# Single-residue changes in a minibinder against a Halobacteriovorax marinus peptidase domain protein

The target was the peptidase S24/S26A/S26B/S26C domain-containing protein from Halobacteriovorax marinus.

Target sequence: MNIQNNEIDLGMAKKLLSSKGEFEINILSNSMSPLFKKGDRLKIIEVKEDLKRYDIIVFLRDGKFVVHYIWRINGVSKKSFITRSLENPHEDELPVQKSEVLGILKDVQLSMSKKIYLSLRYGI

Starting sequence of the 84-residue minibinder: SAEEANQAFIQLLRNIIALLKELLAKVLPVVNKLRGQLQKMIANGEEGTDDYKTTYREFDKWDRLAIRISIIIEIMQDEIAKRQ

Computed backbone of the complex, before any changes:
């Protein structure tokens, strides 16, 4: 199952994901290069556990799916997240609400060494 | 074997985590002392002074170090959990 970012109803996509267990999206930017690049097809699965720092999430923003990693988790409720891309030296400007999250990547994740590098490079 | 190598790596991570926890235990008192100094300065109306700015800069440095150590510990703990 492939879904184009600019044509996605989030509620419908969540229902399809729940029903099928996974589906593919096309990557539309190089913001997570070199981990993945524009044109790659990546599988998404449901969020079944609490999201953690460095999980790579797929979320809806301005009618398009964005695929970035969690940098910080806001509050005790864990309902909003600050994200980053690998390409941009700055945090993403707008927090991501848990309700905006479609899922996480199935087979792609940041390595331990990359997570440590990012933690040292960008700090809090 | 591959399993023996995996268990050795887990033990290495546990040893590093222990050292990081020891370091964090030495850093946190510095953070807490500086936080207390800032709180006293605010109570005394000194928030705009050069002393306040210098103390805040030092607090920020130490606090960021403590946070970085804590995050690295968490990353290594998660890696151990993934490998078990």
């Amino acid at each position: 199952m492939n879904i184009q970012n600019n044509e996605i109803d989030l509620g419908m996509a969540k229902k399809l994901l729940s029903s099928k267990g996974e589906f593919e999206i096309n990557i539309l930017s190089n913001s997570m290069s070199p981990l993945f690049k524009k044109g790659d097809r990546l599988k998404i699965i449901e969020v079944k556990e609490d999201l953690k720092r460095y999980d790579i999430i797929v979320f809806l923003r301005d009618g398009k799916f964005v695929v970035h990693y969690i940098w910080r988790i806001n509050g005790v409720s864990k309902k909003s997240f600050i994200t980053r891309s690998l390409e941009n030296p700055h945090e993403d400007e707008l927090p991501v609400q848990k309700s905006e999250v479609l899922g996480i990547l199935k087979d792609v994740q940041l390595s331990m060494s990359k997570k440590i590098y990012l933690s040292l490079r960008y700090g809090i | 074997s591959a399993e023996e190598a995996n268990q050795a790596f887990i033990q290495l991570l546990r040893n590093i985590i222990a050292l990081l926890k020891e370091l964090l235990a030495k850093v946190l008192p510095v953070v807490n002392k500086l936080r207390g100094q800032l709180q006293k300065m605010i109570a005394n109306g000194e928030e705009g002074t050069d002393d306040y700015k210098t103390t805040y800069r030092e607090f920020d440095k130490w606090d960021r170090l403590a946070i970085r150590i804590s995050i690295i510990i968490e990353i290594m703990q998660d890696e151990i959990a993934k490998r078990q």

All structures and binding effects described here were predicted by computation, and none was measured.

## Round 1: Leu13Phe

Leu13, in binder helix 1, rested against target Met112 and was changed to phenylalanine. With Leu13Phe, the modelled complex seemed far more loosely bound than with the starting design, which remained the baseline. The variant could not be placed reliably on the target. The aromatic ring may have fitted poorly into a space suited to leucine.

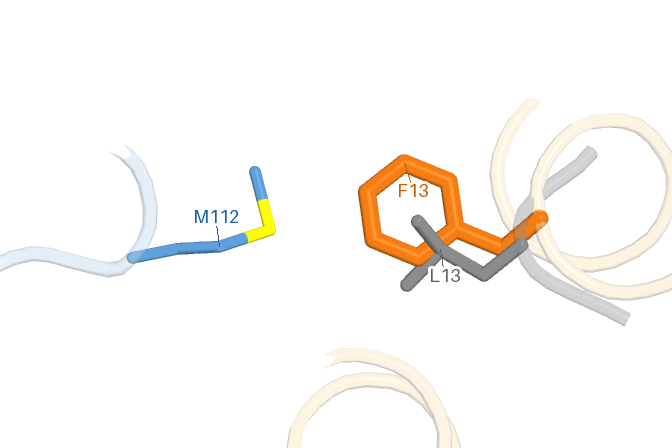
Leu13Phe beside target Met112, with the old side chain in gray, the new one in orange and the target residue in blue. Throughout, dashed lines are the polar contacts of just the one model drawn; the description keeps to bonds found in a majority of the models.

## Round 2: Met76Ile

Met76, in binder helix 2, only grazed target Met112 and Ile116. As a variant of the baseline, Met76Ile was predicted to be about as effective a binder, and it was not kept. Isoleucine grazed the same residues, while binder Ile72 gained contact with target Ile116. This marginal position probably accepted either hydrophobic side chain.

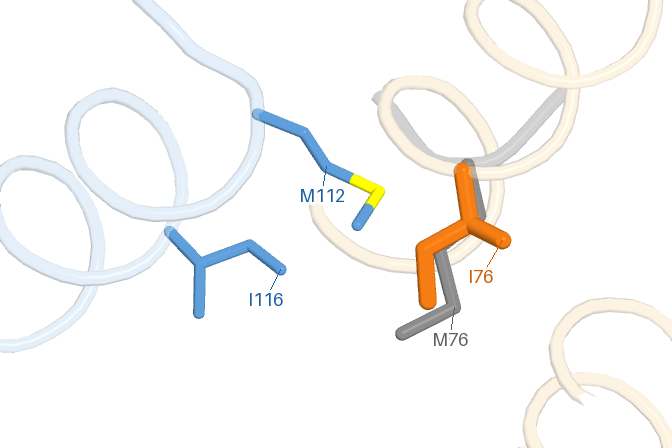
Met76Ile with target Met112 and Ile116.

## Round 3: Leu65Ile

Leu65, in binder helix 2, had no persistent contact with the target. Given Leu65Ile, predicted binding stayed about level, and the baseline was retained. Isoleucine did not engage the target either, which likely explained the neutral result, although binder Ile72 again picked up target Ile116.

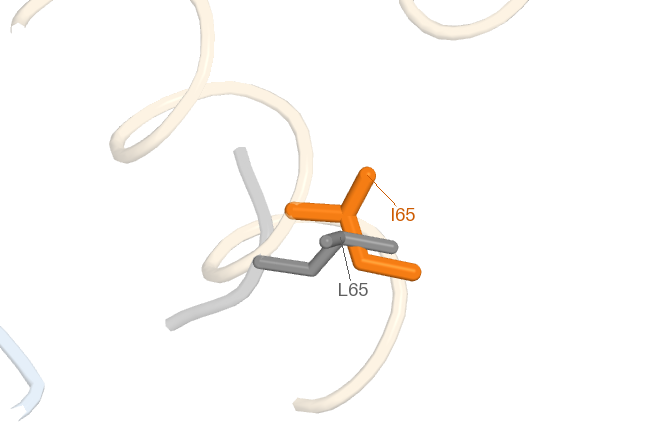
Leu65Ile, with no target residue near enough to be drawn.

## Round 4: Ile71Asp

Ile71, in binder helix 2, lay against target Arg53 and Ile124. When the binder was modified by Ile71Asp, its predicted affinity rose, and the variant became the baseline.

Asp71 formed a salt bridge with target Arg53 and a hydrogen bond to target Ser119. Elsewhere, binder Ile72 gained contact with target Ile116, and binder Ile75 lost contact with target Met112. A small polar side chain probably suited the neighboring guanidinium and hydroxyl groups better than a hydrocarbon, which cannot hydrogen-bond to either.

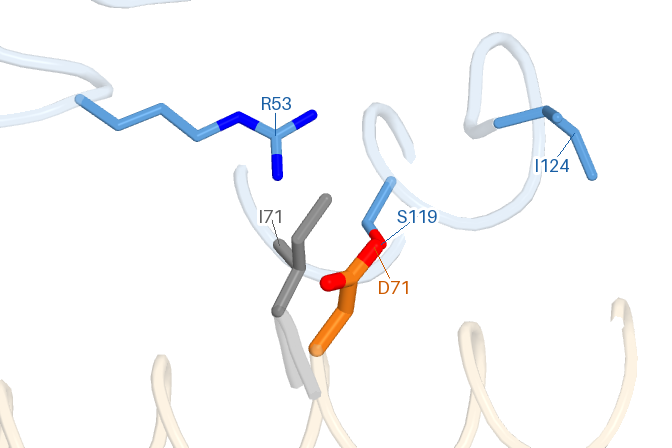
Ile71Asp with target Arg53, Ser119 and Ile124.

## Round 5: Arg64Met

Arg64, in binder helix 2, leaned on target Ile124. With Arg64Met, the modelled complex seemed more loosely bound, and the change was discarded. Methionine only brushed Ile124, although binder Phe9 gained contact with target Met112 and binder Ile72 with target Leu120. Arginine's reach or charged tip may have supplied something that a shorter, neutral chain could not.

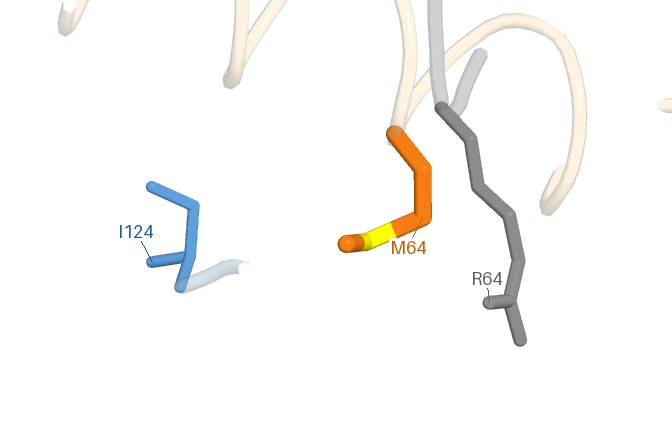
Arg64Met with target Ile124.

## Round 6: Ile75Leu

Ile75, in binder helix 2, was nestled among target Tyr54, Lys115 and Ile116. The Ile75Leu variant was predicted to be a far weaker binder than the baseline and was set aside. No dependable bound arrangement emerged. Because these isomers differ only in where they branch, the site appeared to require a particular shape as well as hydrophobicity.

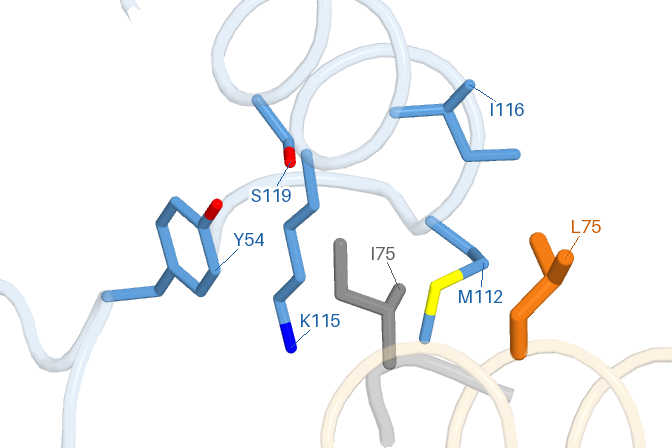
Ile75Leu with target Tyr54, Met112, Lys115, Ile116 and Ser119.

## Round 7: Asp71Asn

Binder Asp71 held a salt bridge to target Arg53 and a hydrogen bond to target Ser119. Given Asp71Asn, computed binding stayed about level, and aspartate remained in the baseline. Asparagine made only glancing contact with target Arg53, Ser119 and Ile124. Since the salt bridge was lost at no evident cost, the earlier gain over isoleucine probably owed more to small size and polarity than to negative charge.

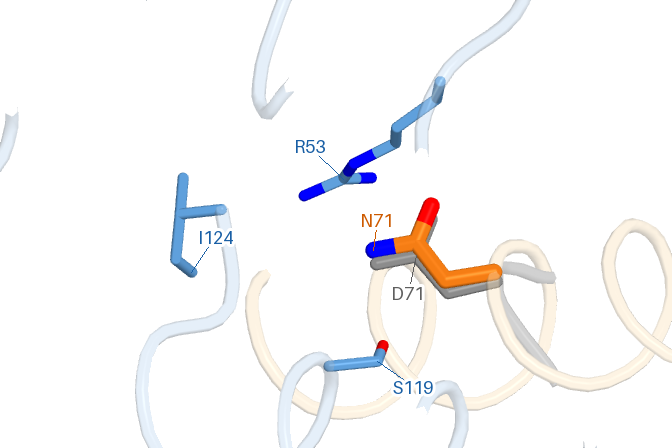
Asp71Asn with target Arg53, Ser119 and Ile124.

## Round 8: Ile72Met

Ile72, in binder helix 2, sat against target Ile116. When Ile72Met was introduced, predicted affinity fell sharply, and the baseline stood. The variant's position on the target was too uncertain for contacts to be assigned. A long, flexible methionine may have been unable to reproduce the compact fit of isoleucine.

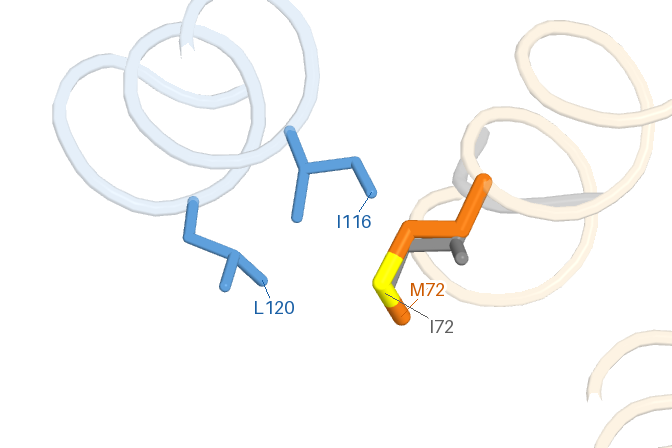
Ile72Met with target Ile116 and Leu120.

## Round 9: Leu13Asn

Binder Leu13, still in contact with target Met112, was changed to asparagine. With Leu13Asn, the modelled complex seemed far more loosely bound, and leucine was kept. No trustworthy binding mode was found. A polar amide is a poor partner for methionine, and together with Leu13Phe this suggested that the position needed both leucine's shape and its nonpolar character.

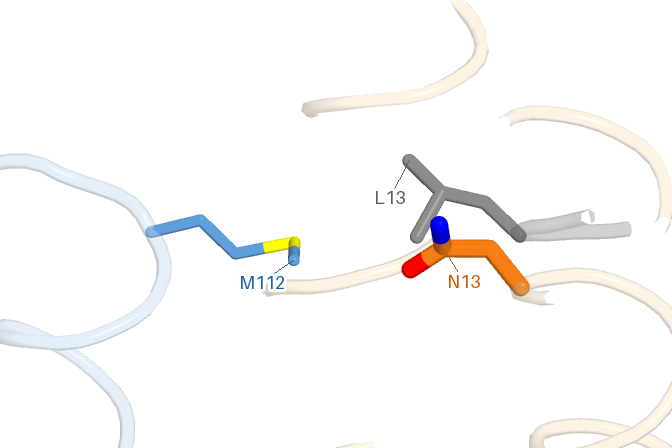
Leu13Asn with target Met112.

## Round 10: Ala2Glu

Ala2, at the start of binder helix 1, made no lasting contact with the target. The Ala2Glu variant was predicted to bind about as well as the baseline and was not adopted. Glutamate found no steady partner on the target either, so the added charge presumably had little bearing on the interface.

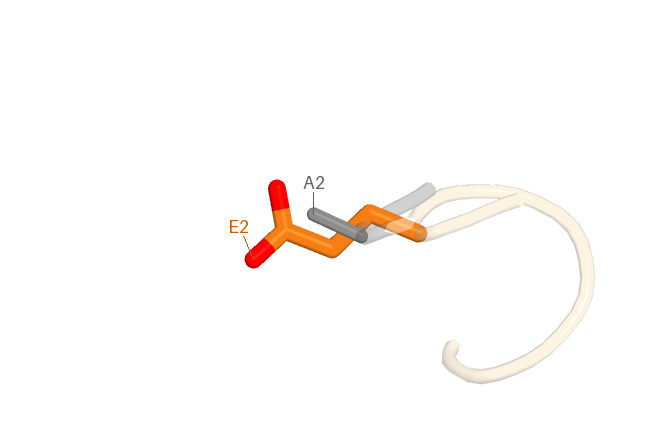
Ala2Glu, with no target residue close enough to be shown.

## Round 11: Arg68Val

Arg68, in binder helix 2, only skimmed target Leu120. Given Arg68Val, predicted binding rose greatly, and the change joined Ile71Asp in the baseline.

Val68 settled against target Ser119, Leu120, Gly123 and Ile124. In addition, binder Phe9 met target Met112, while binder Asp71 gained close packing with target Arg53 and a hydrogen bond to target Tyr54. A compact hydrophobic residue probably matched this largely nonpolar patch better than a long, charged one, and may have let neighboring residues seat more closely.

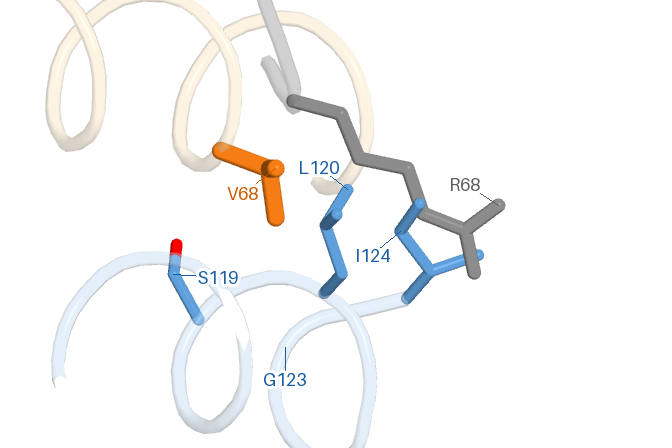
Arg68Val with target Ser119, Leu120, Gly123 and Ile124.

## Round 12: Glu79Phe

Glu79, in binder helix 2, lay alongside target Met112. When the binder was modified by Glu79Phe, its predicted affinity held roughly steady, and the baseline was unchanged. Phenylalanine also lay against Met112. The ring apparently replaced the contact made by glutamate without improving on it, which suggested that the charge was dispensable.

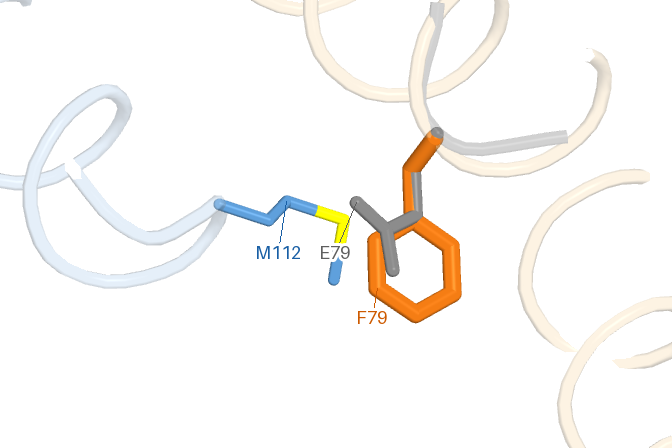
Glu79Phe with target Met112.

## Round 13: Glu79Leu

Binder Glu79, which contacted target Met112, was next changed to leucine. With Glu79Leu, the modelled complex seemed far more loosely bound, and the change was rejected. The variant had no reliable placement, so contacts could not explain the loss. Since phenylalanine had been tolerated, removal of the charge alone was an unlikely cause.

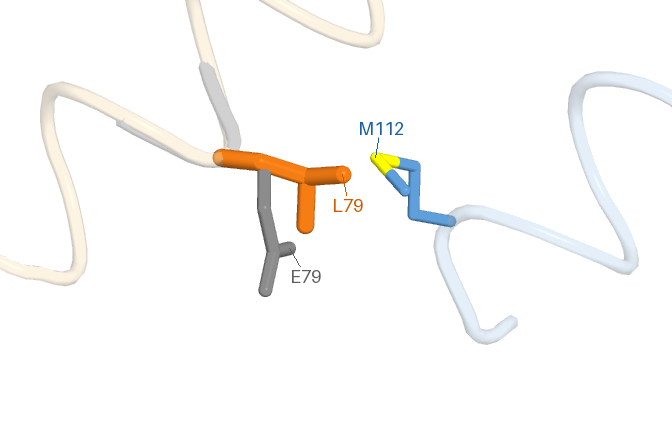
Glu79Leu laid onto the earlier design's pose, with target Met112.

## Round 14: Ile72Pro

In the current baseline, binder Ile72 pressed against target Ile116 and Leu120. The Ile72Pro variant was predicted to be a far weaker binder and was not carried forward.

Pro72 had no stable target contact, and the binder shifted. Binder Phe9 and Leu13 lost target Met112, and binder Val68 lost target Gly123. Instead, binder Leu38 met target Val76, while binder Arg35 hydrogen-bonded to the backbone of target Gly75 and approached the like-charged target Lys78. Proline lacks a backbone amide hydrogen, so it probably distorted helix 2 as well as removing isoleucine's packing.

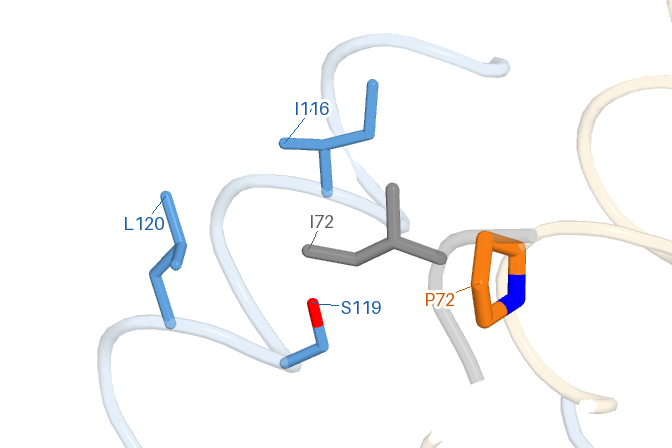
Ile72Pro with target Ile116, Ser119 and Leu120.

## Round 15: Arg64Thr

Binder Arg64 now made only light contact with target Gly123. Given Arg64Thr, predicted binding dropped steeply, and arginine was retained. Threonine lightly touched target Gly123 and Ile124, so the contacts did not account for the loss. As with methionine, the missing length or charge may have mattered, perhaps compounded by threonine's low helix propensity.

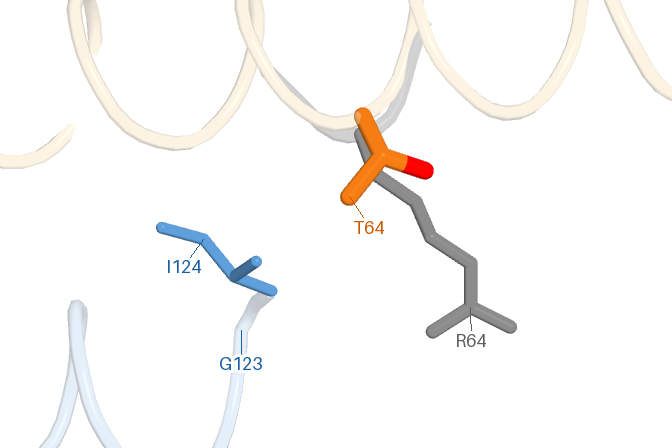
Arg64Thr with target Gly123 and Ile124.

## Round 16: Ile67Lys

Ile67, in binder helix 2, had no sustained target contact in the baseline. When Ile67Lys was introduced, predicted affinity rose, and the variant became the baseline. Lysine had no sustained target contact either, leaving the gain unexplained by the interface. A helix-favoring, charged residue may have been better suited to a possibly exposed position.

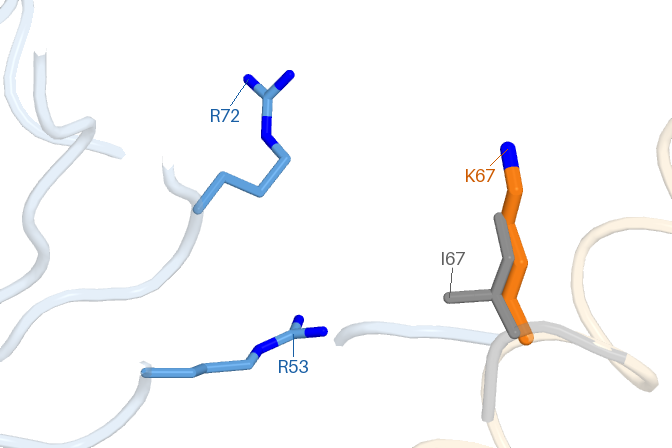
Ile67Lys with target Arg53 and Arg72.

## Final design: Ile67Lys+Arg68Val+Ile71Asp

The best design overall carried Ile67Lys+Arg68Val+Ile71Asp. It was predicted to bind far better than the starting design, and its interface was modelled with confidence.

Final sequence: SAEEANQAFIQLLRNIIALLKELLAKVLPVVNKLRGQLQKMIANGEEGTDDYKTTYREFDKWDRLAKVISDIIEIMQDEIAKRQ

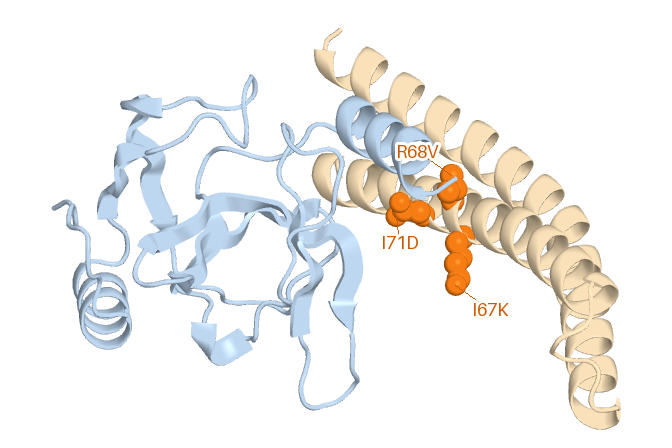
The whole final complex, with the target in pale blue, the binder in pale orange and the side chains that differ from the start as orange spheres.

## What the predictions favored

The predictions favored an intact binder helix 2 presenting compact, branched hydrophobic residues to the target's helical surface from Met112 to Gly123. Binder Val68 covered target Ser119, Leu120, Gly123 and Ile124, binder Ile72 met target Ile116 and Leu120, and binder Ile75 fitted among target Tyr54, Met112, Lys115 and Ile116. From helix 1, binder Leu13 added contact with target Met112.

Beside this core, binder position 71 favored a small polar residue, aspartate or asparagine, facing target Arg53 and Ser119. Binder Asp78 formed a salt bridge with target Lys52 but was never varied. Arginine was preferred at binder position 64 and lysine at 67, for reasons the contacts left unclear, while glutamate and phenylalanine served about equally at 79. The changes tried at binder positions 2, 65 and 76 made little difference.

The predictions argued against a long, charged arginine at binder position 68, isoleucine at 71, proline at 72, phenylalanine or asparagine at 13, methionine or threonine at 64, and leucine at 79. Even the conservative Ile72Met and Ile75Leu carried large predicted losses, suggesting that this target required the matching side-chain shape as well as a hydrophobic surface.